The starting design is an antibody Fv modelled against the sigma-54 dependent DNA-binding response regulator of Pseudomonas amygdali. Every structure and binding outcome here is computed, and none is measured.

Target sequence: MAPPPGGGLSDQVESFERALIAAELARPHSSVRSLAEALGVPRKTLHDKLRKHGLTFGDSSGASDDND

Starting design: VH: QVQLPESGPRLVKPSETLSLTCSVSGESITNPSAEWTWIRQHPGKGLEWIGNILGNGIVIYSPSLKTRLTISIDTSKNQFYLRLNSATAADTAVYYCARGGMVKLPGGIGKYIIDVWGQGTTVTVSS VL: DIVMTQSPLSLPVTPGEPASISCRSSQSLVDSDGYSFLDWYLQKPGQSPQLLIYLASDRFSGVPDRFSGSGSGTYFTLKISRVEAEDVGVYYCMQSYLVLLTFGQGTKVEIK

This is the structural model for those sequences.
């Protein structure tokens, strides 16, 4: 019996998550807060997800220190 | 062993569409740990990243090419594609497809690397 | 975009001698955990690029230990402790700090 195409549910969810965050990172954002708002997640959650997926937000001069 | 042969026309006329295919063998294109990548190398210049696609169809484009660029995938053929509209001489390059894989680091941190490259195909844009 | 600048652009070498290539980025490549997202590739004549070093200093599988990477932040060095004839080709640094990947212009290493 062949494994499911695209992996199991968890692997597929992780793949979707990374891709969506990476696609949004490719758009202009002036701050981590702007990115978090665009993705609809709290800023701390965004930081955790970026680290998990090996993604970074670049220079965030003017970034809000607002805790979501 | 993963292999990524590129194919497509080697000569494209200005204003026409540059179209390439990457055929993935040795691995399912739907591998959730992989991002499928296009990179090109201009004559006398270095490497330029074009974009990535995942098996689920989500695409990340280089901003400099985004308005002319389409990357797509056909999971039933285990292939992904590059289309670049309105070709000019500046698009003359060797085009590589590649795989981006993930290395896990301590602390649950991921790092993506480009670990498999195709052999490359030269596309010349000339009348 | 992060601009990557390599030096030298051409590096003639004698087999058995050391070689050193530098790469500078227009902004820091260090993440919050201290990792520098700088990778090195070698393109041998007539071949596709191949990964040598990732995260500034980690050798990729199968890469000989005569290759070493160092540096952090904005300045990075690739060293070959004793150059062999098979080490000729063009060396590229690449930043993977942003999703918008950018490469240095390349350093051509050739036997003089």
């Amino acid at each position: 019996m062949a494994p499911p195409p695209g992996g199991g549910l968890s692997d597929q969810v992780e793949s979707f998550e990374r891709a969506l965050i990476a696609a949004e990172l490719a758009r202009p954002h002036s701050s981590v807060r702007s990115l978090a708002e665009a993705l609809g997640v709290p800023r701390k959650t965004l930081h955790d997800k970026l680290r998990k997926h090996g993604l970074t937000f670049g220079d965030s001069s003017g970034a809000s220190d607002d805790n979501d | 062993q993963v292999q990524l042969p590129e194919s497509g026309p080697r000569l494209v006329k200005p204003s026409e569409t540059l179209s390439l295919t990457c055929s993935v063998s040795g691995e399912s294109i739907t591998n959730p740990s992989a991002e499928w990548t296009w990179i090109r190398q201009h004559p006398g210049k270095g490497l330029e990243w074009i974009g990535n696609i995942l098996g689920n169809g989500i695409v990340i484009y280089s901003p400099s090419l985004k308005t002319r660029l389409t990357i797509s995938i056909d999971t039933s053929k285990n292939q992904f594609y590059l289309r670049l509209n309105s070709a000019t001489a500046a698009d003359t390059a060797v085009y590589y497809c590649a795989r981006g894989g993930m290395v896990k680091l301590p602390g649950g941190i991921g790092k993506y690397i480009i670990d498999v490259w195709g052999q490359g195909t030269t596309v010349t844009v000339s009348s | 975009d992060i601009v990557m600048t390599q030096s030298p652009l051409s590096l003639p070498v004698t087999p058995g001698e050391p070689a050193s290539i530098s790469c500078r980025s227009s902004q820091s490549l260090v993440d919050s955990d201290g990792y520098s997202f700088l990778d090195w590739y070698l393109q041998k004549p007539g071949q596709s690029p191949q990964l040598l070093i990732y995260l500034a200093s980690d050798r990729f599988s199968g890469v000989p230990d005569r290759f070493s990477g160092s540096g952090s932040g904005t300045y990075f060095t690739l060293k070959i402790s004793r150059v062999e004839a098979e080490d000729v080709g063009v060396y590229y640094c690449m930043q993977s700090y942003l999703v918008l990947l950018t490469f240095g212009q390349g350093t051509k290493v050739e036997i003089k």

Numbering runs sequentially along each chain. Binder residues are marked HC (heavy chain) or LC (light chain), and unmarked residues belong to the target.

HC L54, HC I58 and HC I60 cover a largely nonpolar helical face from S15 to A23, which LC V99 follows to A26. HC E35 forms a salt bridge with R18, and LC D33 with R51. HC G110 and LC Y97 make backbone hydrogen bonds along the stretch from R51 to T56. Each variant is built from the baseline, the best design so far, and compared with it.

Is predicted binding better after HC G55→A? No, it is about the same, and the baseline stays. Neither residue makes steady target contact at this CDR-H2 position. The added methyl seems tolerated, though HC G110 loses its backbone hydrogen bond with R51.

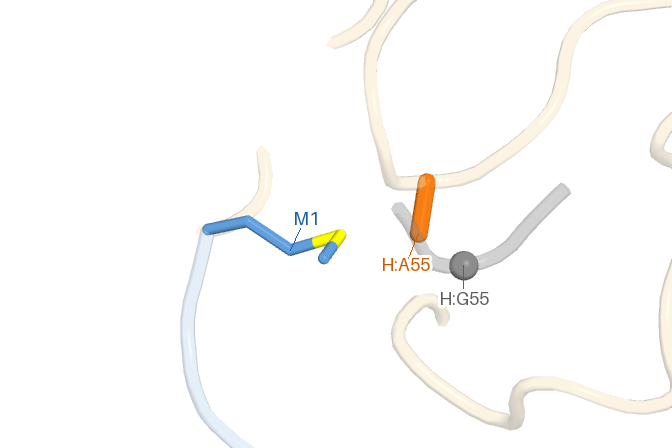
HC G55→A near target M1, with the old side chain gray, the new one orange and target residues blue. These views use one predicted model apiece and draw its polar contacts as dashes; the description keeps to bonds found in a majority of the models.

Would swapping the baseline for the HC I109→T, HC Y112→D variant improve predicted binding? No, it is a setback, and is dropped. These CDR-H3 residues lie against R51 and R18, and the variant cannot be placed reliably. Smaller, polar replacements may cover the arginines' long side chains poorly, but neither edit is isolated.

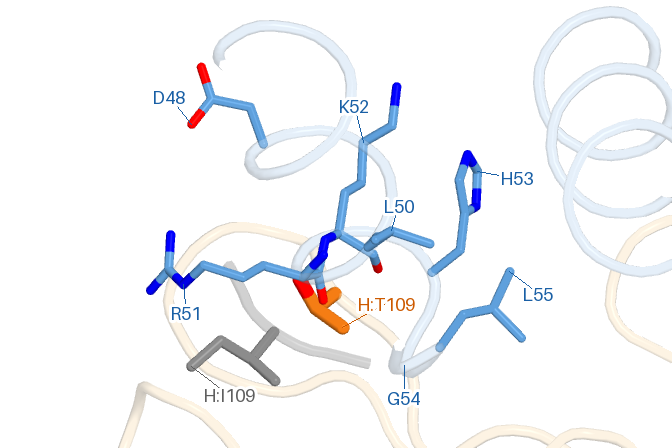
HC I109→T overlaid on the baseline pose, with target D48 and L50 through L55.

If HC S33→Y, HC G107→L and HC G110→T were adopted, would they be worth keeping? Yes, predicted binding improves, and this becomes the baseline. In CDR-H1, the serine has no steady partner, whereas the tyrosine reaches P3 and D11 and hydrogen-bonds to D11. HC L107 only grazes R51, as the glycine does. HC T110 retains the backbone bonds to K52 and G54, without the one to R51. HC I109 also gains K52, and LC L98 gains T56. The tyrosine's reach is a plausible contributor, but the credit belongs to the set.

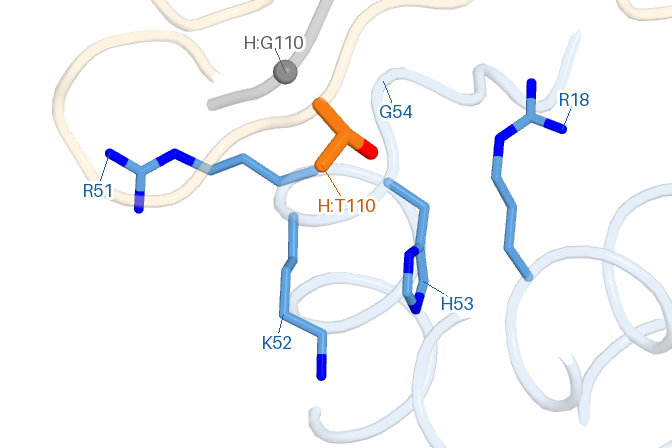
HC G110→T with target R18 and R51 through G54.

Is the HC T30→V variant predicted to bind less or more avidly than the baseline? About equally avidly, so it is set aside. This CDR-H1 threonine now only skims G6, while the similarly shaped, nonpolar valine rests against P5 and G6. Extra contact with this loop apparently adds little.

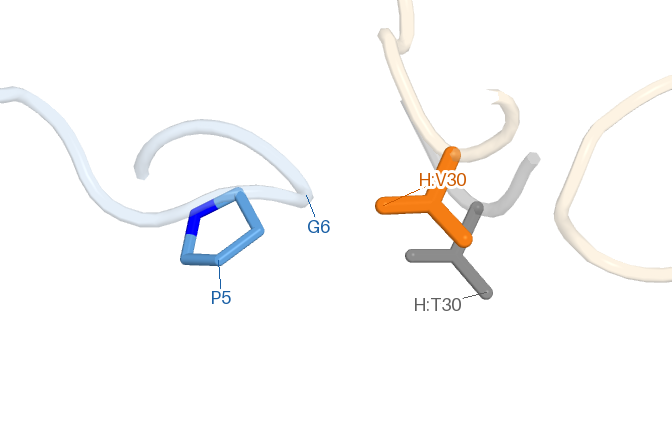
HC T30→V with target P5 and G6.

Is the HC Y33→W variant modelled to bind more tightly than the baseline? No, about as tightly, and the tyrosine stays. Tryptophan still leans on D11 but gives up the hydrogen bond and the P3 contact, while LC L98 picks up G58. This suggests that the tyrosine's hydroxyl is dispensable when another large ring fills the space.

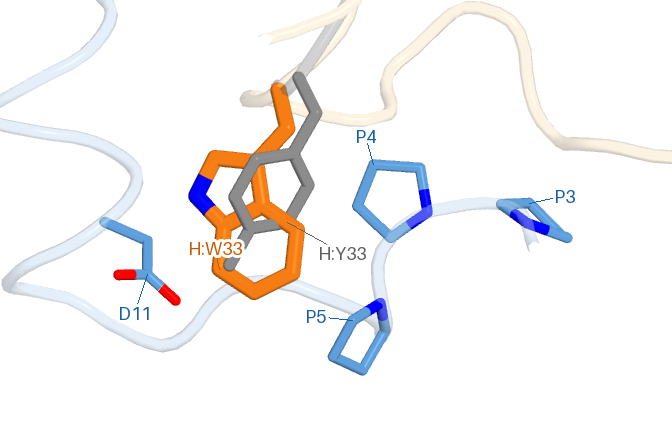
HC Y33→W with target P3, P4, P5 and D11.

What is the expected effect of HC E35→S with HC I58→P? They are expected to diminish binding greatly, and are discarded. No dependable pose emerges. Serine cannot replace the glutamate's salt bridge to R18, and proline may both distort CDR-H2 and forfeit the isoleucine's fit against F16, A19 and L20. Either could be responsible.

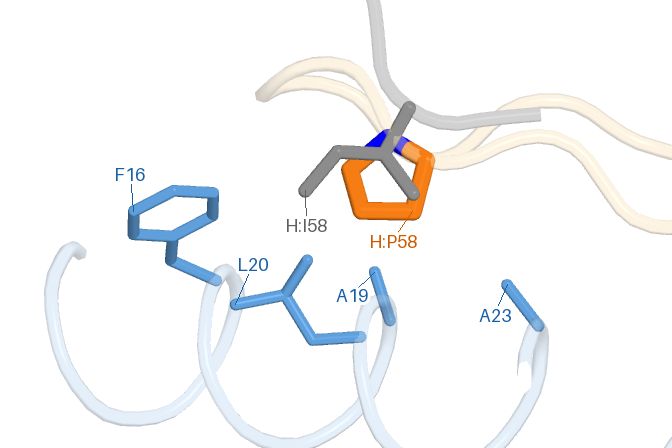
HC I58→P overlaid on the baseline pose, with target F16, A19, L20 and A23.

Is predicted binding better after LC L100→G? No, it is essentially unchanged, and the leucine remains. Although this CDR-L3 residue touches A26 in the starting design, it has no steady contact in the present baseline. Glycine has none either, so there is probably little to lose.

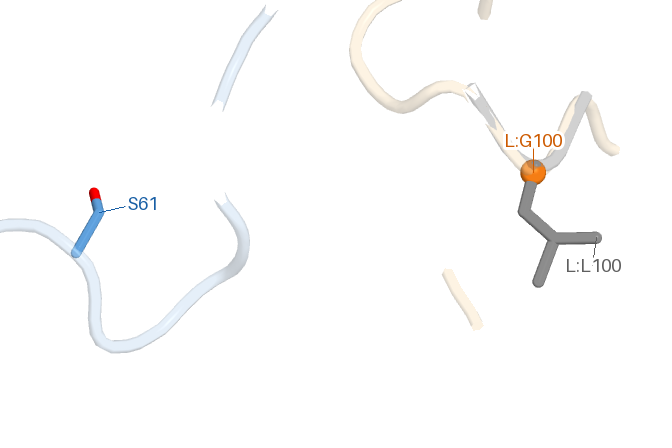
LC L100→G with target S61.

Would moving to the HC P32→D, HC M102→Q variant improve predicted binding? No, it is a step back, so the baseline holds. The aspartate keeps the proline's contacts with G6, D11 and Q12 and its backbone bond to S15, but loses G7. In CDR-H3, glutamine gives up the methionine's contact with R18. The pose shifts, and LC L98 leaves T56. A negative charge beside D11 may be unfavorable, though it is not tested alone.

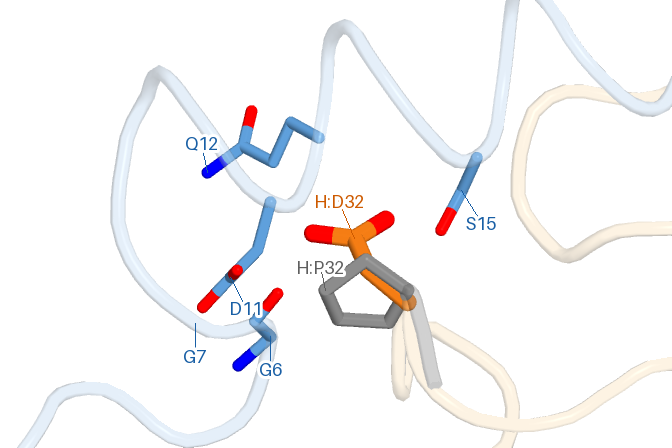
HC P32→D with target G6, G7, D11, Q12 and S15.

If HC Y112→K and LC V99→G were adopted, would they be worth keeping? No, predicted binding declines steeply, and the pose becomes uncertain. The tyrosine only brushes R18 in this baseline, but lysine would bring a like charge near it. Glycine removes the side chain that nestles against A22 and L25. Repulsion and lost nonpolar contact are both plausible causes.

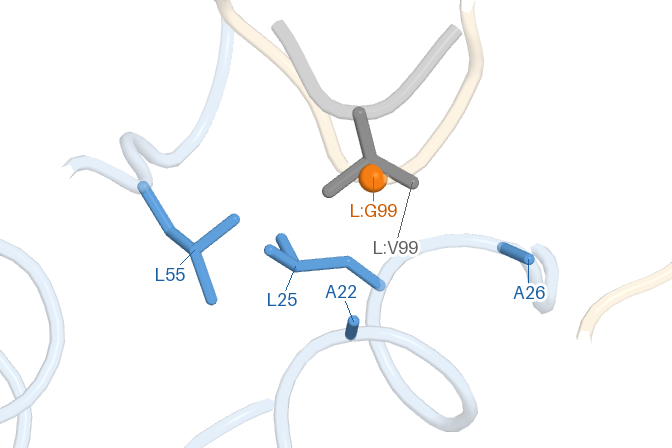
LC V99→G with target A22, L25, A26 and L55.

Is the variant with HC E35→D, LC D33→Y and LC Y97→R predicted to bind less or more avidly? Less avidly, and it is not kept. Without a trustworthy pose, only the chemistry offers clues. The shorter aspartate may fall short of R18, tyrosine cannot form the salt bridge to R51, and arginine replaces a ring that lies against T56.

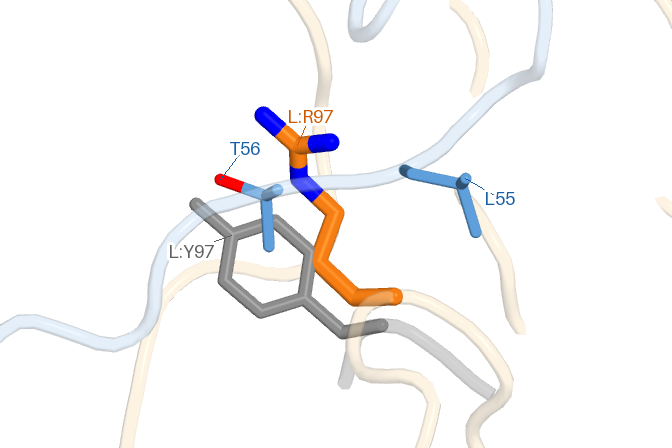
LC Y97→R with target L55 and T56.

Is the HC G55→A, HC M102→A variant modelled to bind more tightly? Yes, more tightly, and it becomes the baseline. HC A55 still has no steady contact, and HC A102 loses the methionine's contact with R18. The pose shifts: HC T30 hydrogen-bonds to the G6 backbone, LC V99 and LC L100 reach A26, and LC L98 leaves T56. Since HC G55→A alone changes little on an earlier baseline, the smaller residue at HC 102 may help the binder settle, possibly in concert with it.

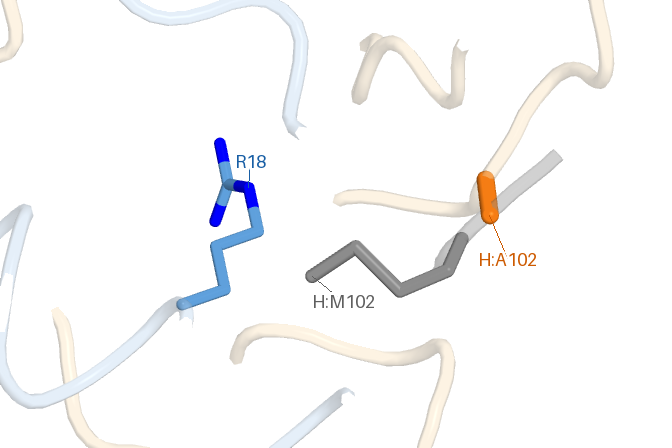
HC M102→A with target R18.

What is the expected effect of HC T110→I, LC Y97→D and LC L100→V? They are expected to weaken binding sharply, and are rejected. The variant has no reliable pose. The threonine bonds to K52 and G54 through its backbone, which isoleucine could in principle also do, and valine shortens the side chain touching A26. Aspartate removes the ring lying along T56 and G58, a plausible but unproven cause.

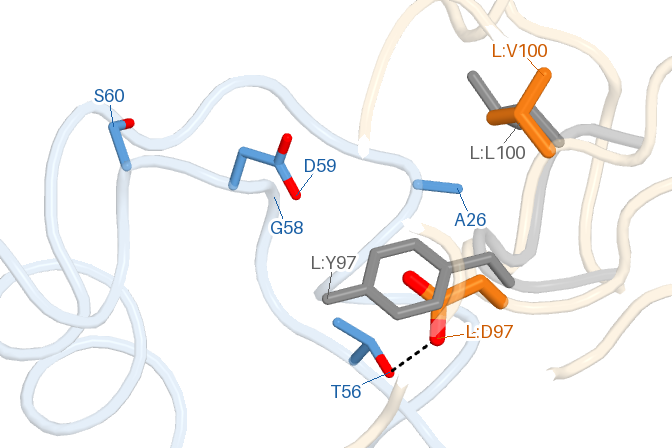
LC Y97→D and LC L100→V with target A26, T56, G58, D59 and S60.

Is predicted binding better after HC G108→F with LC F37→T? No, it is worse, and the baseline stands. The new CDR-H3 phenylalanine only grazes K52, as the glycine does. In CDR-L1, threonine loses the ring's contact with G54. HC K111 gains G54, while HC I109 loses K52. Having no side chain, G54 may be best covered by a broad, flat ring.

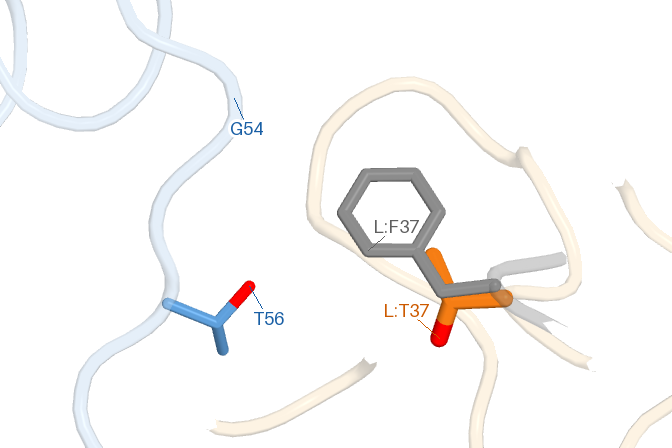
LC F37→T with target G54 and T56.

Would swapping the baseline for the LC F37→Q variant improve predicted binding? No, it is a setback, and the phenylalanine stays. Glutamine also fails to hold G54. HC I109 loses K52, and the backbone bonds from HC T110 to K52 and from LC Y97 to T56 disappear. This lone edit suggests that the ring helps keep the neighboring contacts aligned.

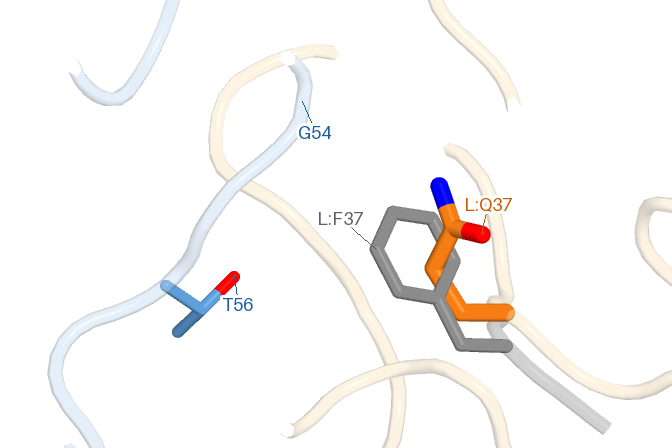
LC F37→Q with target G54 and T56.

If HC N56→G were adopted, would it be worth keeping? Yes, predicted binding improves greatly, making this the baseline. The CDR-H2 asparagine presses against F16, which glycine scarcely reaches. HC A55 now meets S15, and LC F37 extends to T56. Meanwhile HC T30 and HC P32 lose their hydrogen bonds to G6 and S15, and HC I109 loses K52. The contacts do not explain so large a gain; glycine may relieve loop strain or remove a polar group from a nonpolar face.

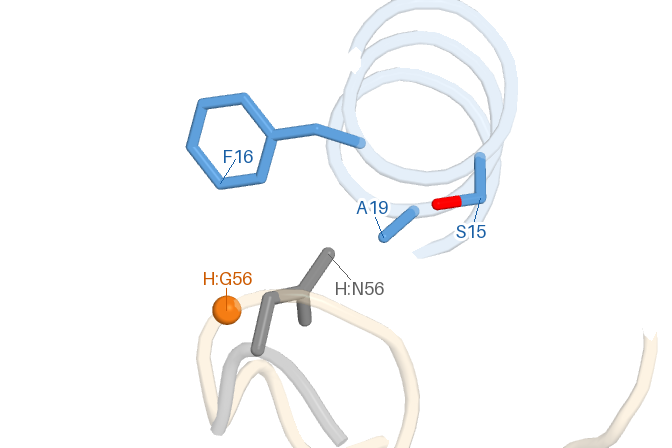
HC N56→G with target S15, F16 and A19.

Is the HC K111→P variant predicted to bind less or more avidly? Less avidly, so the lysine remains. It only skims G54, and proline makes no steady contact, but the effects spread: HC I109 loses R51, and HC T110 loses its backbone bonds to K52 and G54. Proline's constrained backbone probably bends CDR-H3 out of its pairing shape.

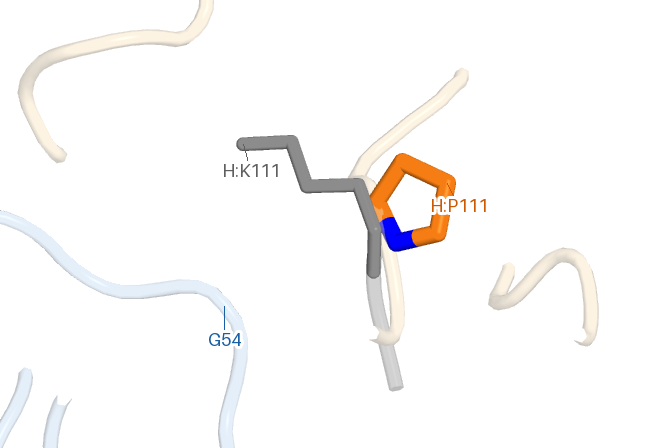
HC K111→P with target G54.

Is the variant with HC V59→P, LC S32→I and LC L101→Y modelled to bind more tightly? No, about as tightly, and it is not adopted. HC 59 and LC 101 have no steady contact before or after. The isoleucine lies against R51, where serine only brushes H47 and R51. HC P32 gains Q12, HC I60 gains A26 and LC D33 sits more snugly on R51, while LC F37 loses T56. The added contacts bring no clear net benefit.

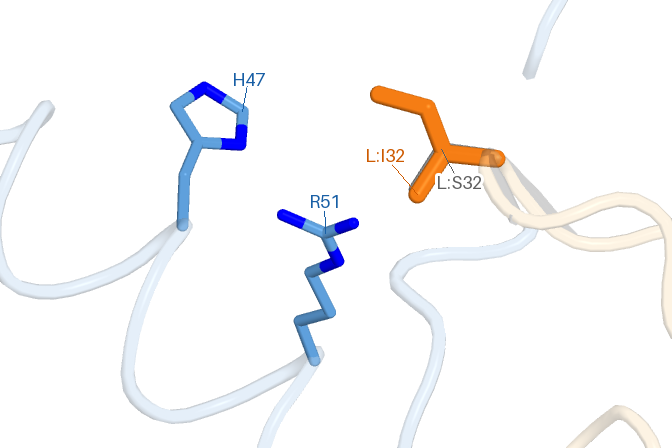
LC S32→I with target H47 and R51.

The best design overall carries HC S33→Y, HC G55→A, HC N56→G, HC M102→A, HC G107→L and HC G110→T. It has a confidently modelled interface and is predicted to bind far better than the start.

Final design: VH: QVQLPESGPRLVKPSETLSLTCSVSGESITNPYAEWTWIRQHPGKGLEWIGNILAGGIVIYSPSLKTRLTISIDTSKNQFYLRLNSATAADTAVYYCARGGAVKLPLGITKYIIDVWGQGTTVTVSS VL: DIVMTQSPLSLPVTPGEPASISCRSSQSLVDSDGYSFLDWYLQKPGQSPQLLIYLASDRFSGVPDRFSGSGSGTYFTLKISRVEAEDVGVYYCMQSYLVLLTFGQGTKVEIK

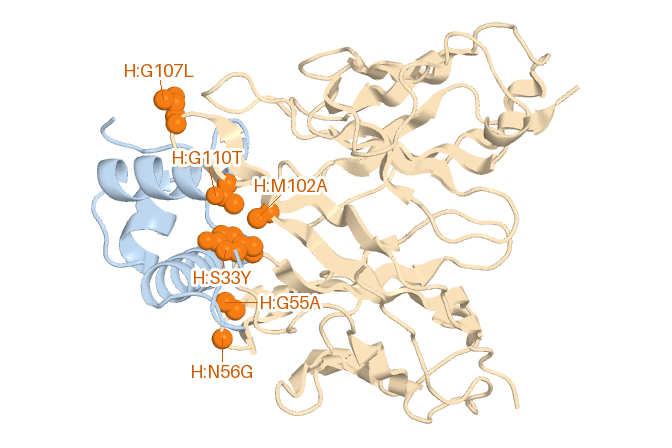
The final complex, with the target pale blue, the binder pale orange and side chains that differ from the start as orange spheres.

For this target, the predictions favor nonpolar side chains at HC 54, HC 58, HC 60 and LC 99 over the helical face from F16 to A26, and acids at HC 35 and LC 33 facing R18 and R51. They favor aromatic rings at HC 33 by D11, HC 112 by R18, and LC 37 and LC 97 along G54 to G58. CDR-H3 is best left in a shape that lets HC I109 meet R51 and HC T110 pair with the backbone of K52 and G54. Small residues suit CDR-H2, above all glycine at HC 56, and alanine appears to suit HC 102.

The clearest things to avoid are a polar replacement for LC F37 and proline at HC 111. Charged replacements for HC P32, HC Y112 or LC Y97, and disruption of the salt bridges, also look unfavorable, though that evidence comes only from combined edits.